User: The target is a helix-turn-helix domain protein from Vibrio, possibly a single domain of it.

Target sequence: MITIGERIKAARKAANLTVCDMLIPMGVSRSTYTAIERGKSDIKVTQLLKIADITNASFTYLATGEGYSSSQVSMINTLINNTMCGLSQIHTEVNKA

Starting antibody Fv, numbered sequentially along each chain: VH: EVQLVESGGGLVQPGGSLRLSCAASGFTLSDYSSHWVRQAPGKGLEWVASIREFSGFISYADSVKGRFTISADTSKNTAYLQMNSLRAEDTAVYYCARAVRVPIGSISILVMDYWGQGTLVTVSS VL: DIQMTQSPSSLSASVGDRVTITCRASQSSIYNYVAWYQQKPGKAPKLLIYSNSNLASGVPSRFSGSRSGTDFTLTISSLQPEDFATYYCQQDFDSSIWTFGQGTKVELK

In silico complex, binder last:
């Protein structure tokens, strides 16, 4: 069973991205990001959502290592879209300051 | 009704600059990714630049990297393409498109489901 | 960096003909998914098919798509007058690069 950090690294490499490419969108230092990939640091849900967005990896695959049926995918997409809309609203409000 | 309306095209001399706008209506721009695709006269489609909806991740085609800048203003529901150091080969109709994320097992793909009408940029002496 | 090669570059056909357009990826990938777009002169492209075989909303059932290895096929089972257009395949295999085929022009014979 590969770890969440190993799945994150694999997703980044499959997307043909370097560690450097992740830093600005993630808003983290290189050391913080490499600690996430190595499993040396906990990852926030918002950080994992950003990684999924950047790499085109499924959030659920990154989080759990498992694929989903068509019906499960439909339900999960609804939840992700609702969550990303809520997080996008929070991000917008914070950036107004 | 989903709409994307490009503006800002025109005639410009080599080395000049233009800023293209893509005004979105009928949806919230930040819920999707925004893409610029160009088409030179009589030629095929060429992807130019993208900005991802949630992360703000930006990517550029090699042919425009360092010269073009994509951005979005969520308060105006508008995406932008700042084009600097323009060359004759940048002459094209520039389309903006939104992309929706479609999950497929362990990955998602981005699909350009709505396009604007395009704006013509001509770079000529 | 995957290249997408379309064939033929153009074809002439009559109303009612079965038309097949092929797009070939330069290499195999676990993420071999393509979209197909239709473009009429002076108009923006319109999405027809995504994920190789799924019809976009409002697209007639005479359009279909399939994949065999690195070959992706768009088929129009019975060509209609409104189907004379240029067709493009496209993939976003790489998160940072989007690749279009060169296009296939379908003309009235």

Advisor: Every structure here, and every gain, loss or tie, is a computational estimate rather than a measurement.

User: What does heavy-chain F57Y do?

Advisor: Phe57, in CDR-H2, rests against the target's Leu17, Pro25 and Ile54. The variant scores below the starting design, which remains the template. It has no reliable pose, but the added hydroxyl may suit this nonpolar patch poorly.

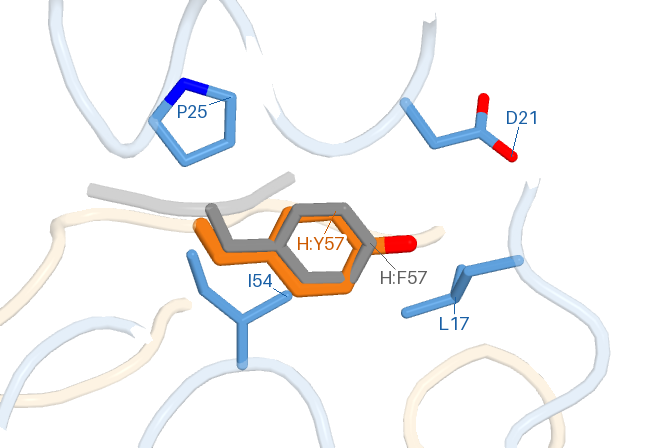
Heavy-chain F57Y near target Leu17, Pro25 and Ile54, with the old side chain gray, the new one orange and target residues blue. Each close-up shows one of several predicted models, with close polar atoms joined by dashes; the text counts only contacts that most of the models share.

User: And heavy-chain S55T with S108T?

Advisor: Ser55, in CDR-H2, touches the target's Lys50, Asp53 and Ile54, hydrogen-bonding to Asp53 through both side chain and backbone. Ser108, in CDR-H3, pairs backbones with target Asn56. The variant scores level with the template and is not kept. Thr55 retains the side-chain bond but loses the backbone one, Thr108 keeps its pairing and leans on Asn56, and light-chain Ser95 loses its bond to target Ile54. Gains and losses may cancel.

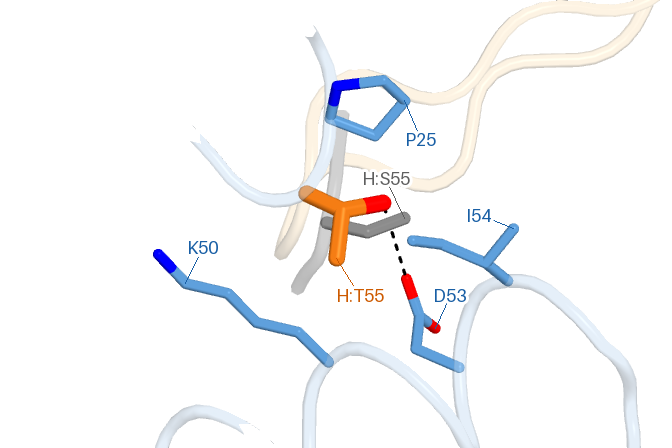
Heavy-chain S55T near target Lys50, Asp53 and Ile54, with the old binder overlaid on the new pose.

User: What about heavy-chain S55W with F57M?

Advisor: These replace the serine bonded to target Asp53 and the ring on the nonpolar patch. The pair is computed to be strongly unfavorable, and its placement is uncertain. Tryptophan may crowd the site, or methionine may fill the patch poorly.

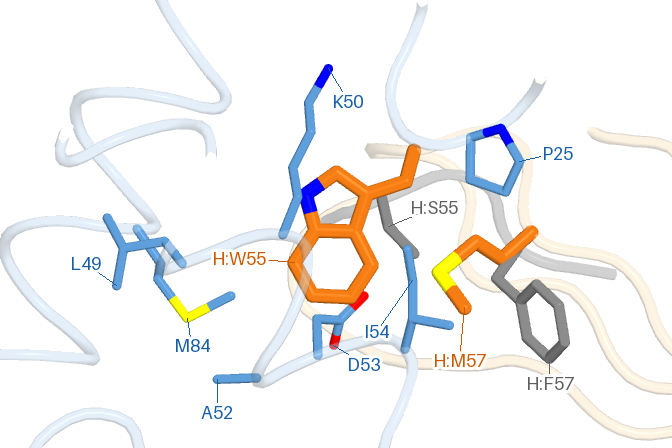
Heavy-chain S55W and F57M on the earlier pose, near target Pro25, Lys50, Asp53 and Ile54.

User: How does heavy-chain F54W with P103L fare?

Advisor: Phe54, in CDR-H2, lies along the target's helical Leu49, Lys50 and Asp53, while Pro103, in CDR-H3, meets its Val73 and Asn77. This variant scores below the template. With no dependable pose, either a bulkier ring or a loosened loop could be responsible.

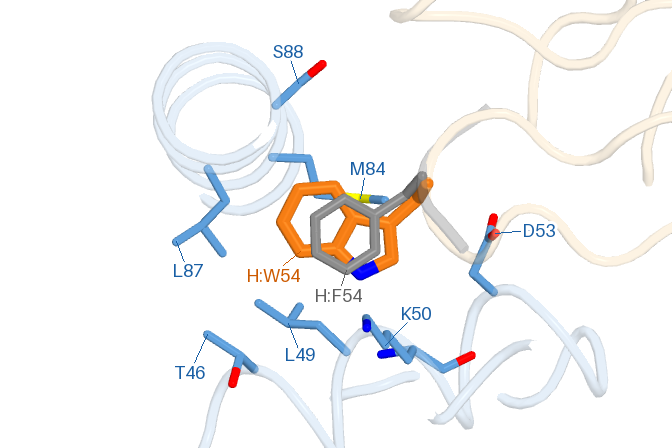
Heavy-chain F54W on the earlier pose, near target Leu49, Lys50 and Asp53.

User: What happens with light-chain D94S?

Advisor: Asp94, in CDR-L3, hydrogen-bonds to Asn16 in a target loop. The change is computed to be about neutral, so the template stands. Serine gives up that bond and touches target Ala15, suggesting the bond is replaceable.

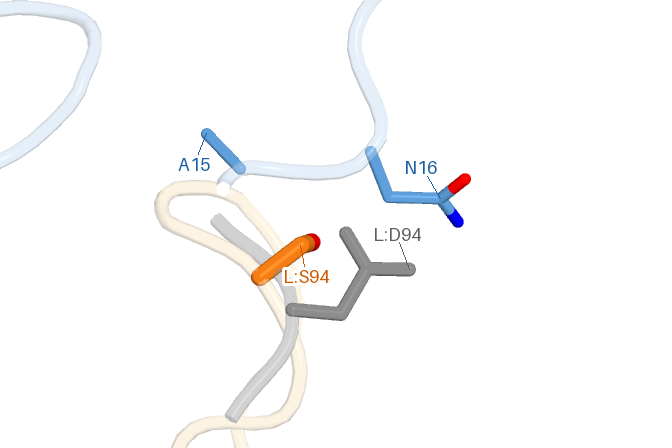
Light-chain D94S beside target Ala15 and Asn16.

User: And heavy-chain S55V?

Advisor: This removes the hydroxyl that bonds to target Asp53. The variant scores far below the template and cannot be placed reliably. Threonine, similar to valine in shape, was tolerated alongside S108T, so the hydroxyl probably matters.

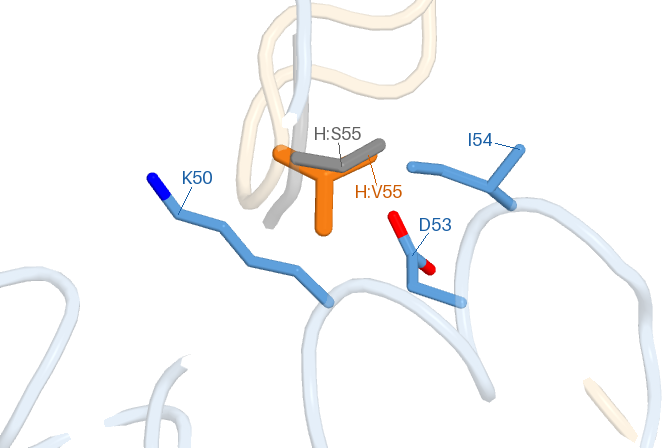
Heavy-chain S55V on the earlier pose, near target Lys50, Asp53 and Ile54.

User: What does heavy-chain R101Y do?

Advisor: Arg101, in CDR-H3, forms a salt bridge with target Asp53 and hydrogen-bonds to its backbone and to target Asn56. Tyrosine is computed to be highly unfavorable. No trustworthy pose emerges, but losing the positive charge is a likely cause.

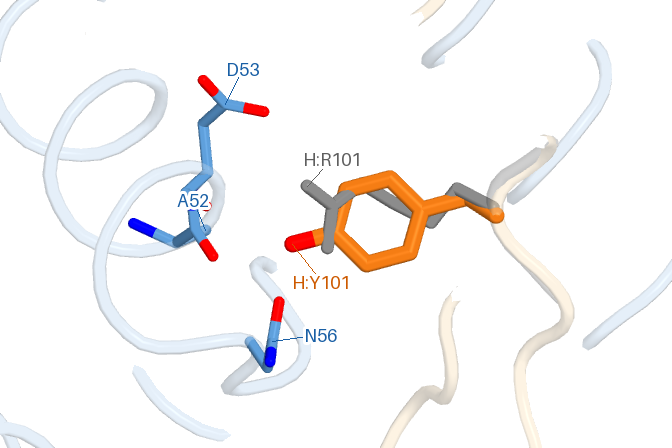
Heavy-chain R101Y on the earlier pose, near target Ala52, Asp53 and Asn56.

User: What about heavy-chain I104L with S106N?

Advisor: Both sit in CDR-H3. Ile104 has no lasting target contact, while Ser106 pairs backbones with target Ser58 and rests on target Tyr61. The variant scores above the template and replaces it. The pose shifts, Leu104 grazes target Val73, and Asn106 keeps serine's contacts while adding a hydrogen bond to the backbone of target Gly67. The amide's longer reach may help, though neither change is isolated.

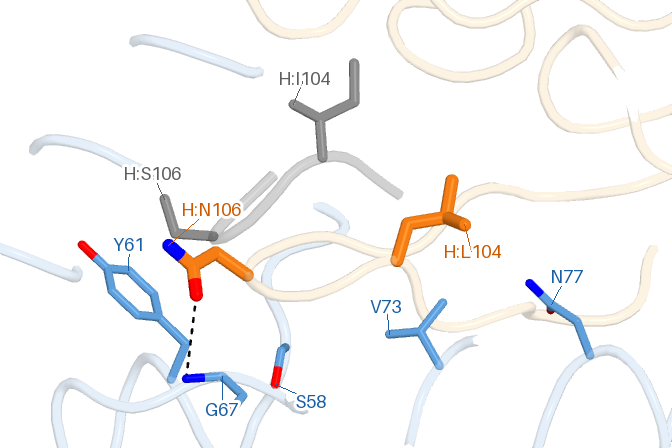
Heavy-chain I104L and S106N near target Ser58, Tyr61, Gly67 and Val73.

User: And heavy-chain L110K with light-chain D94Y?

Advisor: Leu110, in CDR-H3, only brushes target Asn56, and Asp94 bonds to target Asn16. Together the changes are computed to be strongly unfavorable. Lys110 bonds to Asn56 and Tyr94 meets target Leu17, but heavy-chain Phe57 loses Leu17, and heavy-chain Arg101 loses its bonds to Asn56 and the Asp53 backbone. The newcomers seem to compete with established partners.

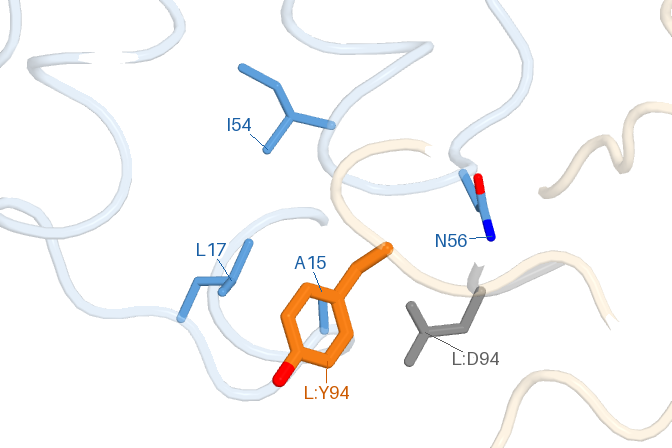
Light-chain D94Y near target Ala15, Leu17 and Asn56, with the old binder overlaid on the new pose.

User: How about heavy-chain F57G with light-chain N54G?

Advisor: Phe57 covers the target's nonpolar patch, whereas Asn54, in CDR-L2, just skims target Asn77. The result scores far below the template, with no credible pose. Uncovering the patch is the likelier cause, although both glycines also add flexibility.

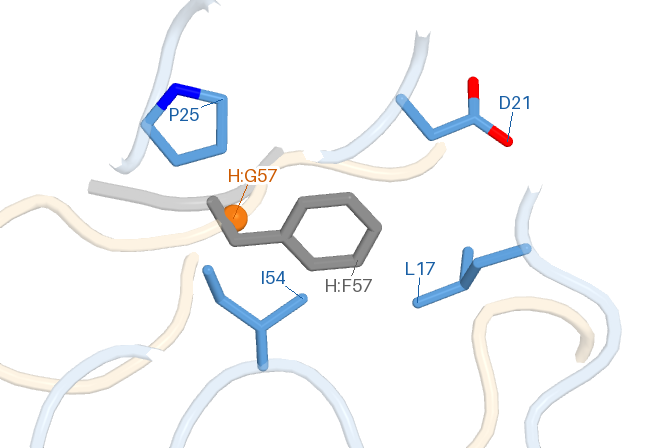
Heavy-chain F57G on the earlier pose, near target Leu17, Pro25 and Ile54.

User: What does heavy-chain R101L give?

Advisor: It replaces the arginine paired with target Asp53. The change is computed to be very unfavorable, leaving the pose unresolved. Like tyrosine, leucine cannot form the salt bridge, which again points to charge.

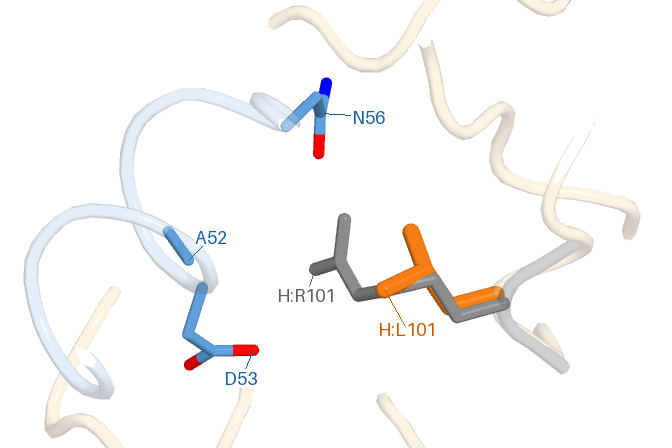
Heavy-chain R101L on the earlier pose, near target Ala52, Asp53 and Asn56.

User: And heavy-chain F57R?

Advisor: This exchanges the ring against target Leu17, Pro25 and Ile54 for a charged side chain. It scores far below the template. The pose is uncertain, but together with the tyrosine result, this suggests the patch prefers a wholly nonpolar partner.

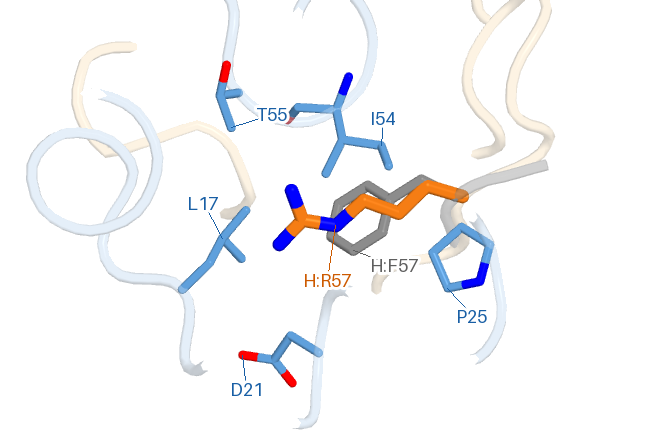
Heavy-chain F57R on the earlier pose, near target Leu17, Asp21, Pro25 and Ile54.

User: What about heavy-chain S108R?

Advisor: Ser108 now bonds to the backbone of target Asn56 through both its backbone and its hydroxyl. Arginine is computed to be favorable, and this variant becomes the template. It keeps the backbone pairing and reaches the backbone of target Ala52, plausibly at a carbonyl exposed near the helix end.

The pose shifts too. Heavy-chain Leu104 settles against target Ser70 and Val73, and heavy-chain Asn106 trades its Gly67 bond for backbone pairing with target Tyr68. Heavy-chain Arg101 keeps its salt bridge but loses its bonds to Asn56 and the Asp53 backbone. The benefit may come partly from this reseating.

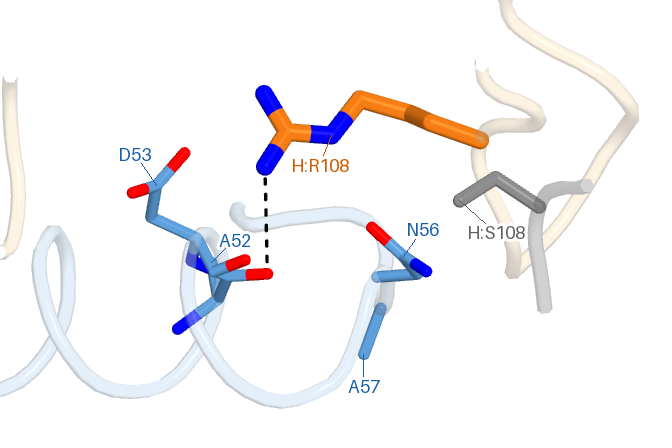
Heavy-chain S108R near target Ala52, Asp53 and Asn56.

User: How does heavy-chain L29I with light-chain S96R fare?

Advisor: Neither Leu29, in CDR-H1, nor Ser96, in CDR-L3, touches the target consistently. The pair scores above the template and is carried forward. Ile29 still makes no steady contact, but Arg96 hydrogen-bonds to the backbone of target Asn16. Light-chain Phe93 gains contacts with target Ala14, Ala15 and Asn56, while heavy-chain Asn106 loses touch with target Ser69. Arginine may anchor CDR-L3, though an indirect effect of Ile29 is possible.

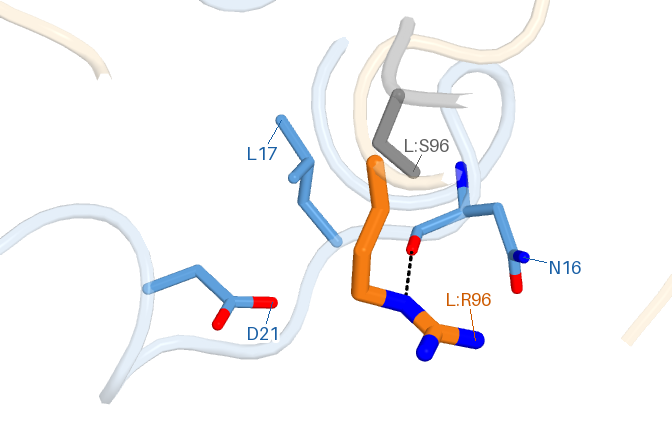
Light-chain S96R near target Asn16, Leu17 and Asp21.

User: And light-chain R96D?

Advisor: This reverses the charge of the residue bonded to the target's Asn16 backbone. The variant scores far below the template and has no reliable pose. Aspartate cannot donate that bond and may be repelled by nearby target Asp21.

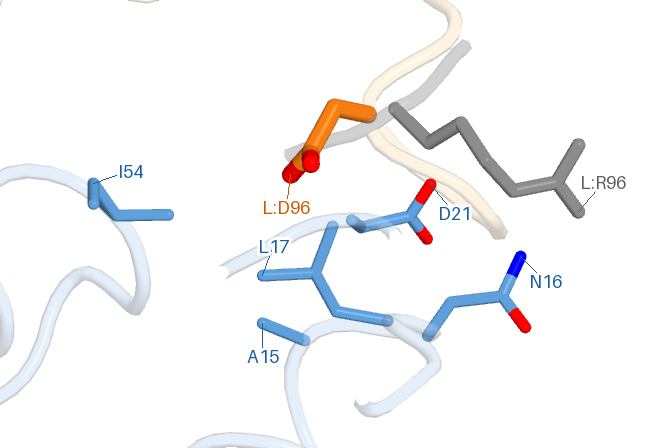
Light-chain R96D on the earlier pose, near target Asn16, Leu17 and Asp21.

User: Which design is best overall, and what does this target want?

Advisor: The best carries heavy-chain L29I, I104L, S106N and S108R with light-chain S96R. It scores far above the start, with a confidently predicted interface.

Final sequence: VH: EVQLVESGGGLVQPGGSLRLSCAASGFTISDYSSHWVRQAPGKGLEWVASIREFSGFISYADSVKGRFTISADTSKNTAYLQMNSLRAEDTAVYYCARAVRVPLGNIRILVMDYWGQGTLVTVSS VL: DIQMTQSPSSLSASVGDRVTITCRASQSSIYNYVAWYQQKPGKAPKLLIYSNSNLASGVPSRFSGSRSGTDFTLTISSLQPEDFATYYCQQDFDSRIWTFGQGTKVELK

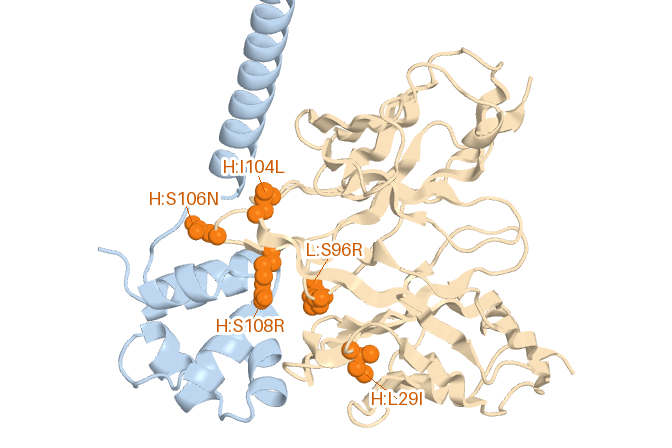
The final complex, with the target pale blue, the binder pale orange and side chains that differ from the start as orange spheres.

The predictions favor surrounding target Asp53 with a small hydroxyl side chain at heavy-chain 55 and arginine at heavy-chain 101, while heavy-chain Arg52 bonds to its backbone. They favor phenylalanine at heavy-chain 57 for the target's Leu17, Pro25 and Ile54, and retaining heavy-chain Phe54 against target Leu49.

Exposed target backbone appears to suit hydrogen-bond donors with reach: heavy-chain Arg108 at Ala52, heavy-chain Asn106 at Tyr68 and light-chain Arg96 at Asn16. Heavy-chain Leu104 adds nonpolar contact with target Val73. Of these gains, only Arg108 arises from a lone change.

The predictions disfavor polar replacements at heavy-chain 57, losing the hydroxyl at heavy-chain 55 or the charge at heavy-chain 101, aspartate at light-chain 96, and new contacts that displace established ones.